A helical minibinder against a Methanoculleus HEPN domain protein

The starting design is a 90-residue minibinder with three helices, set against a HEPN domain-containing protein from Methanoculleus. Its first two helices lie along a largely hydrophobic, helical face of the target, while the third reaches a patch near the end of the target chain.

Target sequence: MSYKFQACLSRRGVVKRPASRATVERELAEAKGDLDSAKKSLLESDYKWTIIKAYYSMFHACKSLLFSAGYVEKSHECLIAAIEELFTDRGILPPAIVSDLR

Starting design: SALELIRELKQIGQEMEEVSKVLAKAKLTRKQKKMLRKVISINIVITEALIEMAREEKAKGEYAEEYEKLEKELKALLARLIGIFEEVSQ

The predicted pose of the binder on its target:
């Protein structure tokens, strides 16, 4: 368990909480809705709003994964830390990508 | 099911890859590029998580061929996303 994720658990920035299938599916639907909205903004060359909507879409996609694992986040920092701890091998990701997530 | 979750998130990731490719060729401000790299980085993290989930589910035996196909497609997506991240970082 990484130091960062341990700190998130200790300060309750992420907590164990079982989630229903319906809750996971709702987050997936939100991710898809924000993605479709980002595509519309992109067709209008509205890059600022395309990127903001793309970010929200990815945030909801992360929440669906976290909820499926039985956790709920209280902060964005802890959401990313939890996904990295629970699902990924940090040694595979390029250092620049890891730095940008922070 | 795990199979359905992985498929849904893969589809979202592939569609976001397409958005990111178009944005990578656009004239973006420094702040917009930084945020785009963050979007791509999160998509990479999700994709890596899905690869591990598919690998774990395949080991259980049920739907092994479907999970193997998903793992291969996700690895290809991961490679393409890393390429876009590098392009935006130049």
């Amino acid at each position: 368990m990484s130091y960062k994720f341990q700190a998130c658990l200790s300060r309750r920035g992420v907590v164990k909480r079982p989630a229903s299938r319906a809750t996971v599916e709702r987050e997936l639907a939100e991710a898809k809705g924000d993605l479709d909205s980002a595509k519309k903004s992109l067709l209008e060359s509205d890059y600022k709003w395309t990127i903001i909507k793309a970010y929200y879409s990815m945030f909801h996609a992360c929440k669906s994964l976290l909820f499926s694992a039985g956790y709920v986040e209280k902060s964005h920092e802890c959401l990313i830390a939890a996904i990295e701890e629970l699902f990924t091998d940090r040694g595979i990701l390029p250092p620049a990508i890891v730095s940008d997530l922070r | 099911s795990a199979l359905e979750l992985i498929r849904e998130l893969k589809q979202i990731g592939q569609e976001m890859e397409e958005v990111s490719k178009v944005l990578a060729k656009a004239k973006l401000t420094r702040k917009q590029k930084k945020m785009l790299r963050k979007v791509i980085s999160i998509n990479i993290v999700i994709t890596e998580a899905l690869i591990e989930m598919a690998r774990e589910e395949k080991a259980k035996g049920e739907y092994a061929e479907e999970y193997e196909k998903l793992e291969k497609e996700l690895k290809a997506l991961l490679a393409r996303l890393i390429g876009i991240f590098e392009e935006v970082s130049q």

Every structure here is a model, and every gain, loss or tie is a computational estimate rather than a measurement. Substitutions are always in the binder, and each mutant is compared with the working design, the best so far.

What comes of alanine in place of Val22 in helix 1, with leucine in place of Glu48 in helix 2? The calculation is indifferent. Alanine still reaches target Leu42, while position 48 keeps target Thr88 and trades Ile92 for Leu93. The starting design remains the working design.

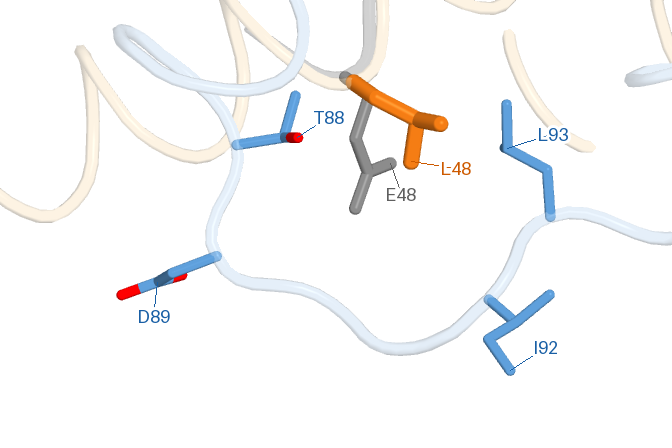
Leucine in place of Glu48 near target Thr88, Ile92 and Leu93, with the old side chain gray, the new one orange and target residues blue. These views use one predicted model apiece and draw its polar contacts as dashes; the text goes by what most predictions agree on, which may be fewer bonds.

How about alanine in place of Ser41 in helix 2, with histidine in place of Phe85 in helix 3? This pair is favored by the calculation and becomes the working design. Ala41 keeps target Leu101 and adds Asp100. Like phenylalanine, His85 lies against target Ala96 and Ile97, but it also hydrogen-bonds to Asp100. A polar ring plausibly suits an acidic neighbor, though either substitution could be responsible.

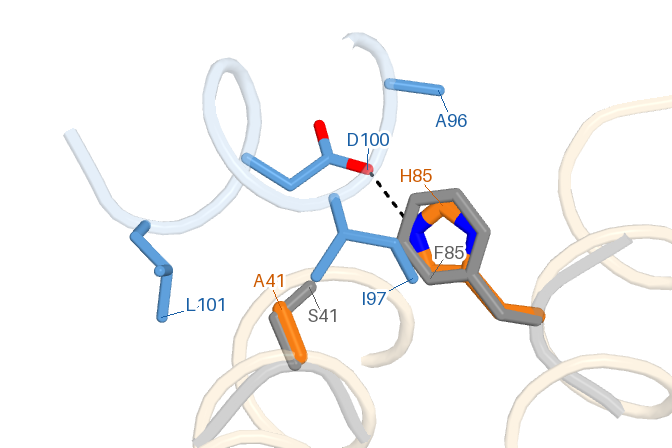
Histidine in place of Phe85 and alanine in place of Ser41, with target Ala96, Ile97, Asp100 and Leu101.

What about serine in place of Asn43 and arginine in place of Glu48, both in helix 2? The mutant comes out level. Serine only grazes target Met58, which binder Ile46 now contacts, and position 48 shifts from target Thr88 to Leu93. The working design stands.

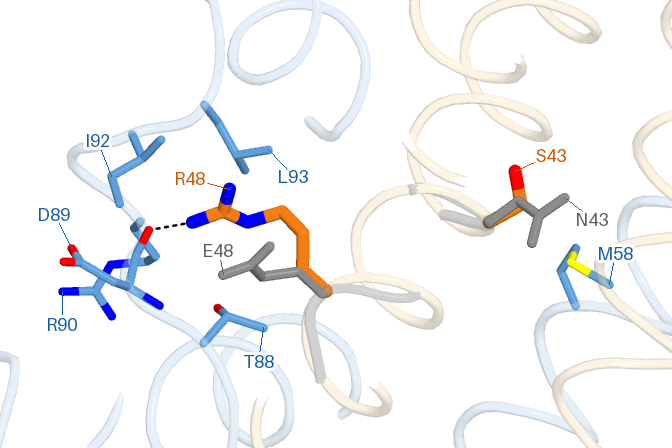
Arginine in place of Glu48 and serine in place of Asn43, with target Met58, Thr88, Asp89 and Leu93.

And asparagine in place of Leu50 with glutamine in place of Glu52, further along that helix? The calculation has no preference, so neither is kept. Position 50 loses only a faint touch on target Leu65. Glutamine removes a negative charge near target Asp89 and rests on Phe87, without evident benefit.

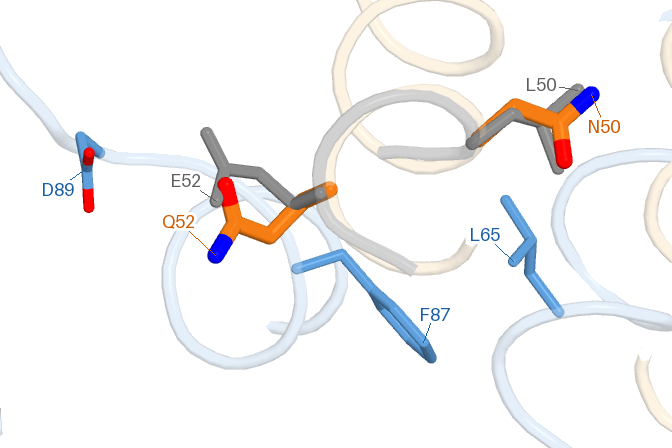
Glutamine in place of Glu52 and asparagine in place of Leu50, with target Leu65, Phe87 and Asp89.

What does methionine in place of Leu28 do, in the binder's first loop? It makes little difference and is set aside. Leucine sits against target Tyr47 and Ile51, whereas methionine merely brushes Ile51, suggesting some slack at this edge.

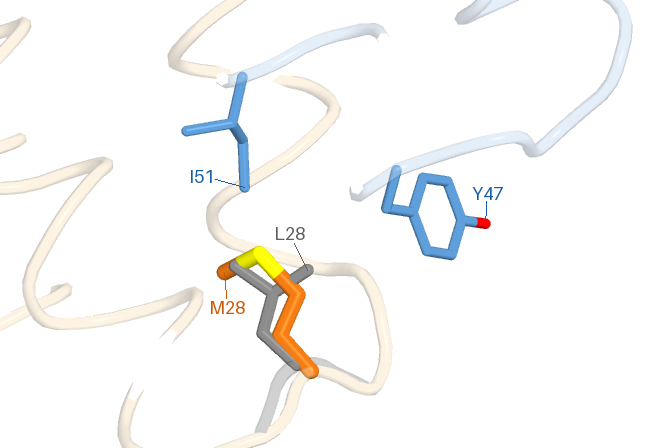
Methionine in place of binder Leu28, with target Tyr47 and Ile51.

What happens with leucine in place of Val45, midway along helix 2? The calculation favors it, and it joins the working design. Valine touches target Ile83 and Leu101; leucine keeps both and extends to Ile80 and Glu84. Nearby, binder Ile42 switches from target Ile80 to Leu101. The longer side chain probably fills this mostly hydrophobic space more completely.

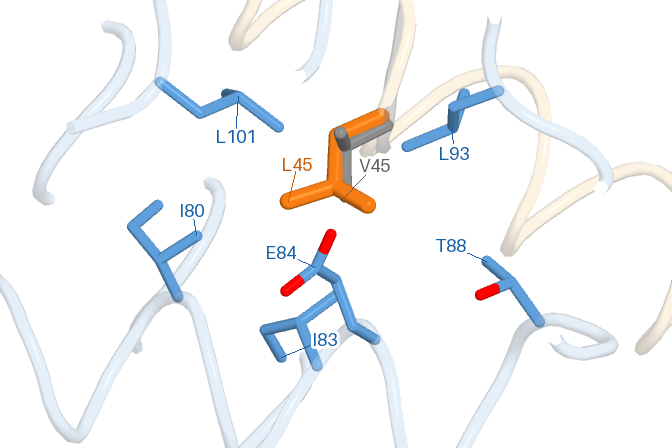
Leucine in place of Val45, with target Ile80, Ile83, Glu84 and Leu101.

How does helix 2 take lysine in place of Ala49 and asparagine in place of Lys60? The pair is disfavored by the calculation and dropped. Lys49 keeps target Phe87 and adds Leu65, but binder Met35 loses target Tyr55, and binder Lys38 loses its hydrogen bond to the backbone of target Arg102. Position 60 has no lasting contact either way, so a long, charged side chain among hydrophobic neighbors at 49 is the likelier cause.

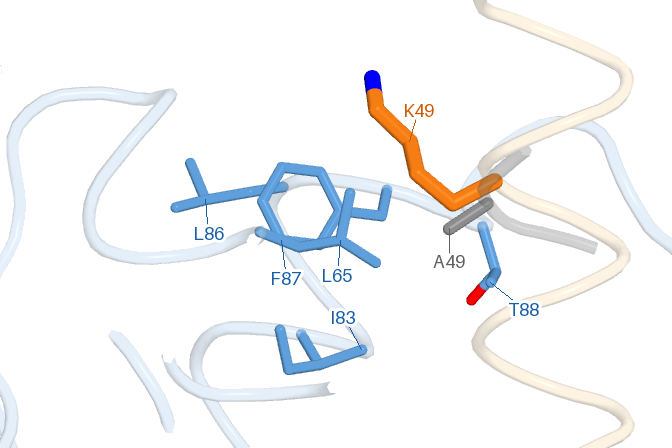
Lysine in place of Ala49, with target Leu65, Ile83 and Phe87.

What of serine in place of Val19 in helix 1, with phenylalanine in place of His85? The calculation disfavors this mutant, and the working design stands. Serine hardly reaches target Leu42, against which valine packs. Phenylalanine keeps target Ala96 and Ile97 but cannot hydrogen-bond to Asp100. Either loss could explain the result.

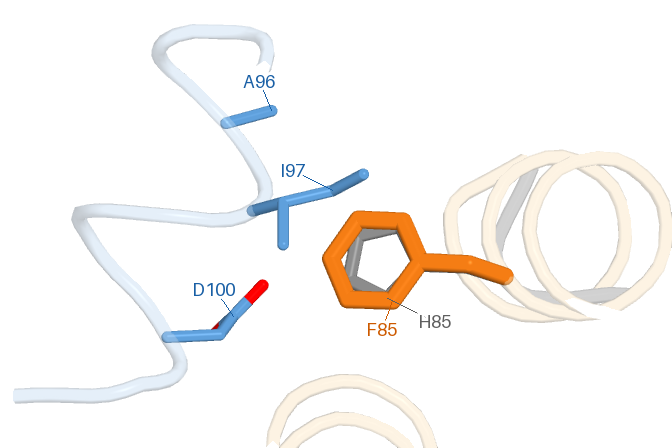
Phenylalanine in place of His85, with target Ala96, Ile97 and Asp100.

Where does threonine in place of Glu8 in helix 1, with serine in place of Glu48, leave us? About where we were, so neither is adopted. Threonine keeps target Leu28 but gives up a salt bridge to Lys32, and serine only skims target Phe87, Thr88 and Leu93. Neither glutamate appears essential.

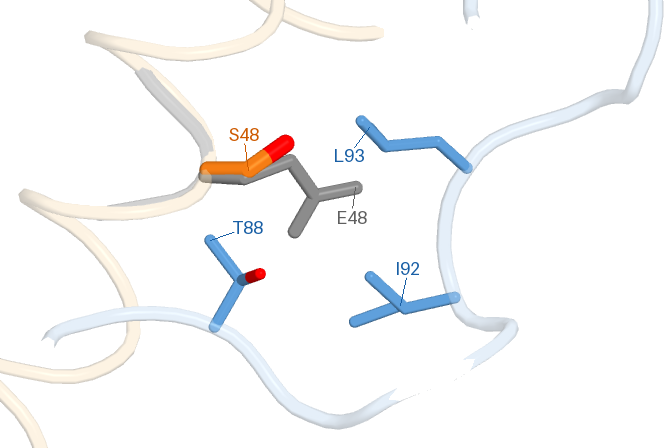
Serine in place of Glu48, with target Thr88, Ile92 and Leu93.

What follows from arginine in place of Met16 in helix 1 and leucine in place of Ile46 in helix 2? The mutant is strongly disfavored and is discarded. The calculation finds no reliable placement for it, so only the old contacts can guide us. Met16 lies against target Leu35, Ala54 and Met58, and Ile46 against Ala61, Cys62 and Leu65. Burying a charge at 16 could be costly, as could altered branching at 46.

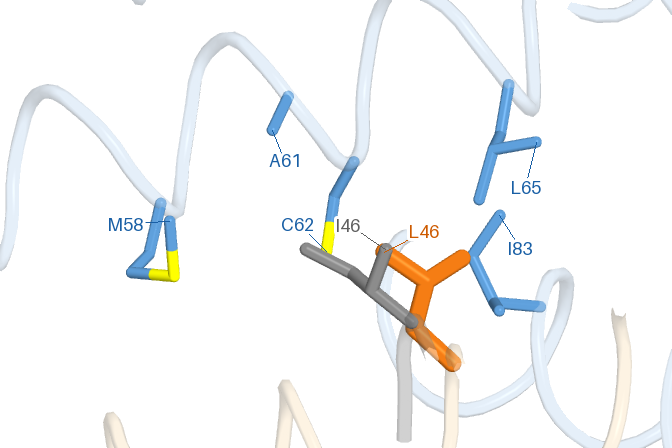
Leucine in place of Ile46, laid onto the working design's pose, with target Met58, Ala61, Cys62 and Leu65.

How do methionine in place of Glu8 and phenylalanine in place of Leu9 fare in helix 1? The calculation calls it even, and neither is carried forward. Methionine gives up the salt bridge to target Lys32 and touches Glu25. Phenylalanine retains target Leu28, Ala61 and Leu65 and adds Ser64. Extra contact alone brings no advantage here.

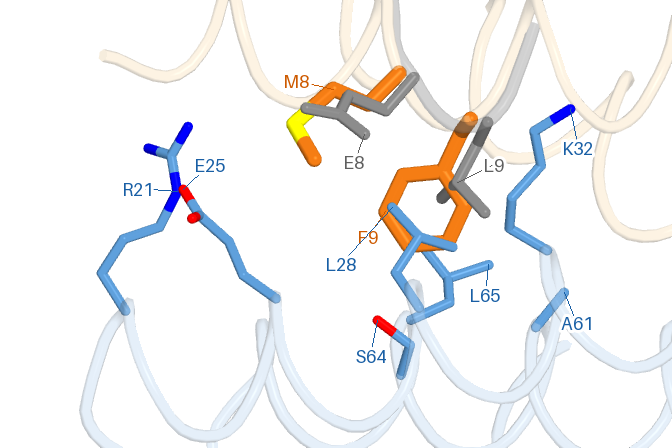
Phenylalanine in place of Leu9 and methionine in place of Glu8, with target Glu25, Leu28, Lys32, Ala61, Ser64 and Leu65.

What about arginine in place of Glu8 and glutamate in place of Leu23, toward opposite ends of helix 1? The calculation heavily disfavors them, and both are dropped. No dependable pose emerges. Leu23 normally nestles among target Leu42, Tyr47, Thr50 and Ile51, an unpromising home for a carboxylate. Since position 8 accepts other side chains, Glu23 is the stronger suspect, although Arg8 might also repel target Lys32.

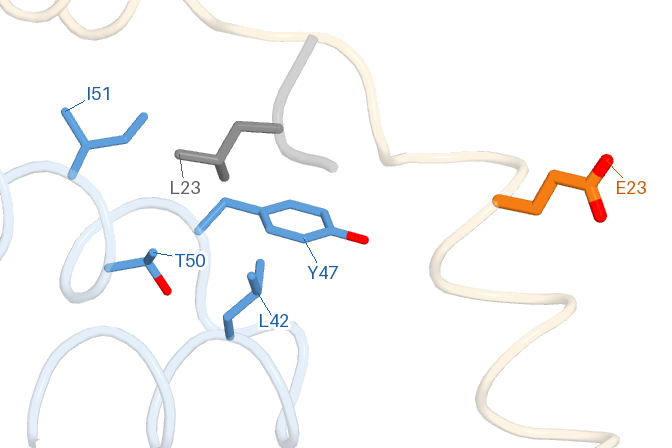
Glutamate in place of Leu23, laid onto the working design's pose, with target Leu42, Tyr47, Thr50 and Ile51.

What is the effect of alanine in place of Met53 in helix 2? The result is a tie, and methionine stays. Alanine lets go of target Leu65 and Phe87, so those contacts seem dispensable at this position.

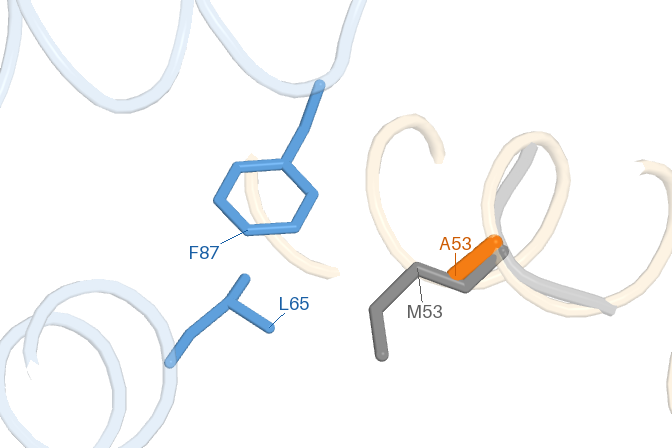
Alanine in place of Met53, with target Leu65 and Phe87.

And lysine in place of Leu5 in helix 1, with leucine in place of Lys27 in the following loop? The calculation sees no real change, so neither is retained. Position 5 leaves target Leu28 for glancing contact with Val24 and Ser68, while position 27 only brushes target Tyr47 either way. Both look peripheral.

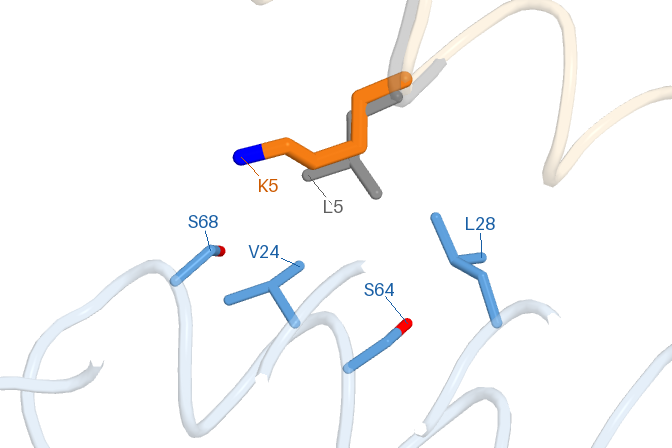
Lysine in place of Leu5, with target Val24, Leu28, Ser64 and Ser68.

How does tryptophan in place of Arg37 do in helix 2? It is disfavored by the calculation, and arginine stays. Arginine forms a salt bridge with target Asp100, whereas tryptophan lies against Ile97. Binder Ala41 also loses target Asp100 and Leu101, and binder Lys38 moves its hydrogen bond from the backbone of target Arg102 to that of Asp100. The added hydrophobic contact apparently cannot repay the lost charge pair and this rearrangement.

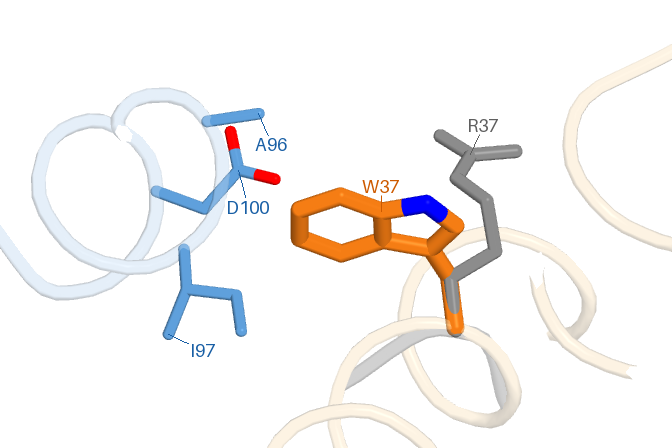
Tryptophan in place of Arg37, with target Ala96, Ile97 and Asp100.

What if helix 2 has valine in place of both Ile44 and Glu52? The outcome is neutral, and the working design stands. Val44 still meets target Ile97, and Val52 still meets Phe87. The charge at 52 is gone, but binder Glu48 now lies near target Asp89 instead.

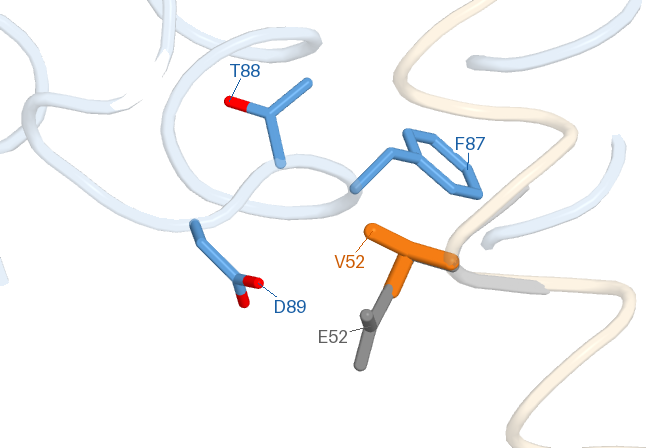
Valine in place of Glu52, with target Phe87, Thr88 and Asp89.

What becomes of histidine in place of Met16, with proline in place of Gln32 in helix 2? The pair is neither favored nor disfavored, and is not kept. Histidine preserves contact with target Leu35, Ala54 and Met58 and hydrogen-bonds to Ser57, while proline loosens contact with target Ile51. Position 16 thus admits a polar ring, perhaps because histidine, unlike arginine, can readily remain uncharged.

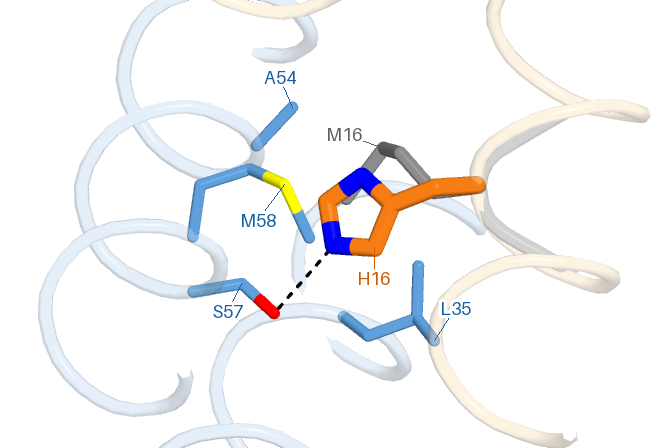
Histidine in place of Met16, with target Leu35, Ala54, Ser57 and Met58.

What does glutamine in place of Glu52 do alone? The calculation rates it about equal, and glutamate stays. Contact with target Phe87 persists while the like-charge pairing with Asp89 disappears, suggesting that this repulsion costs little.

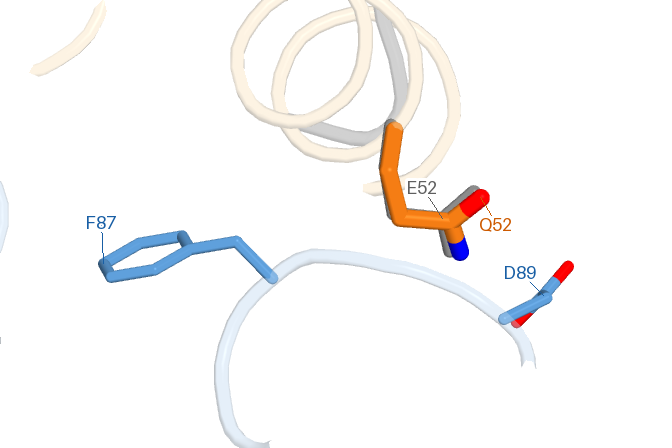
Glutamine in place of Glu52, with target Phe87 and Asp89.

How about tyrosine in place of Glu8? The calculation leans neither way, so it is not adopted. Tyrosine keeps target Leu28 and rests against Lys32, exchanging a salt bridge for packing of seemingly similar worth.

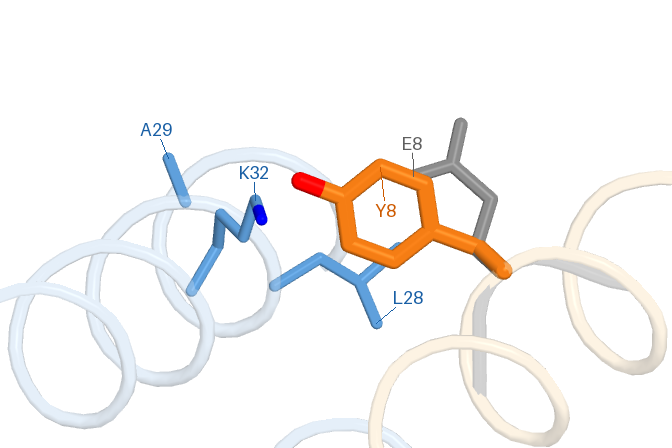
Tyrosine in place of Glu8, with target Leu28, Ala29 and Lys32.

The best design overall therefore has alanine in place of Ser41, leucine in place of Val45 and histidine in place of Phe85. The calculation favors it over the start and models its interface with confidence.

Final design: SALELIRELKQIGQEMEEVSKVLAKAKLTRKQKKMLRKVIAINILITEALIEMAREEKAKGEYAEEYEKLEKELKALLARLIGIHEEVSQ

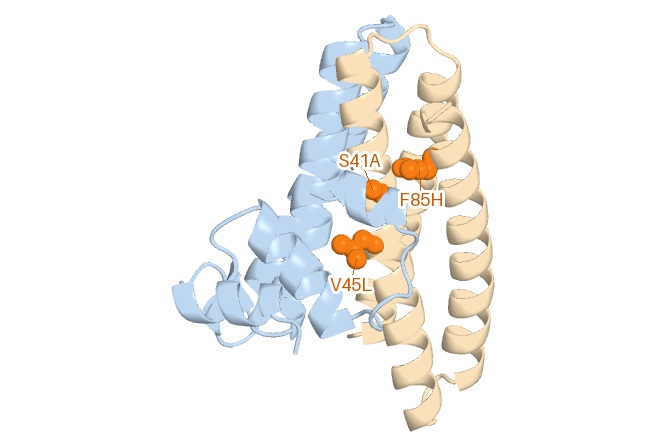
The whole final complex, with the target pale blue, the binder pale orange and the side chains that differ from the start as orange spheres.

So what does this target want from a binder? The predictions favor a hydrophobic core, with leucine rather than valine at binder position 45, reaching target Ile80, Ile83 and Leu101. They also support keeping binder Val19 and Leu23 by target Leu42, Ile46 by target Cys62, a small Ala49 by target Phe87, and methionine or histidine at 16, though this evidence comes from paired substitutions. Around target Asp100, they favor binder Arg37 for its salt bridge and the combination of Ala41 with a hydrogen-bonding His85.

The predictions argue against tryptophan at binder position 37 and, less directly, against charges at 16, 23 and 49. Binder positions 5, 8, 48, 52 and 53 accept some quite different side chains, but none of those tried there brings a predicted gain.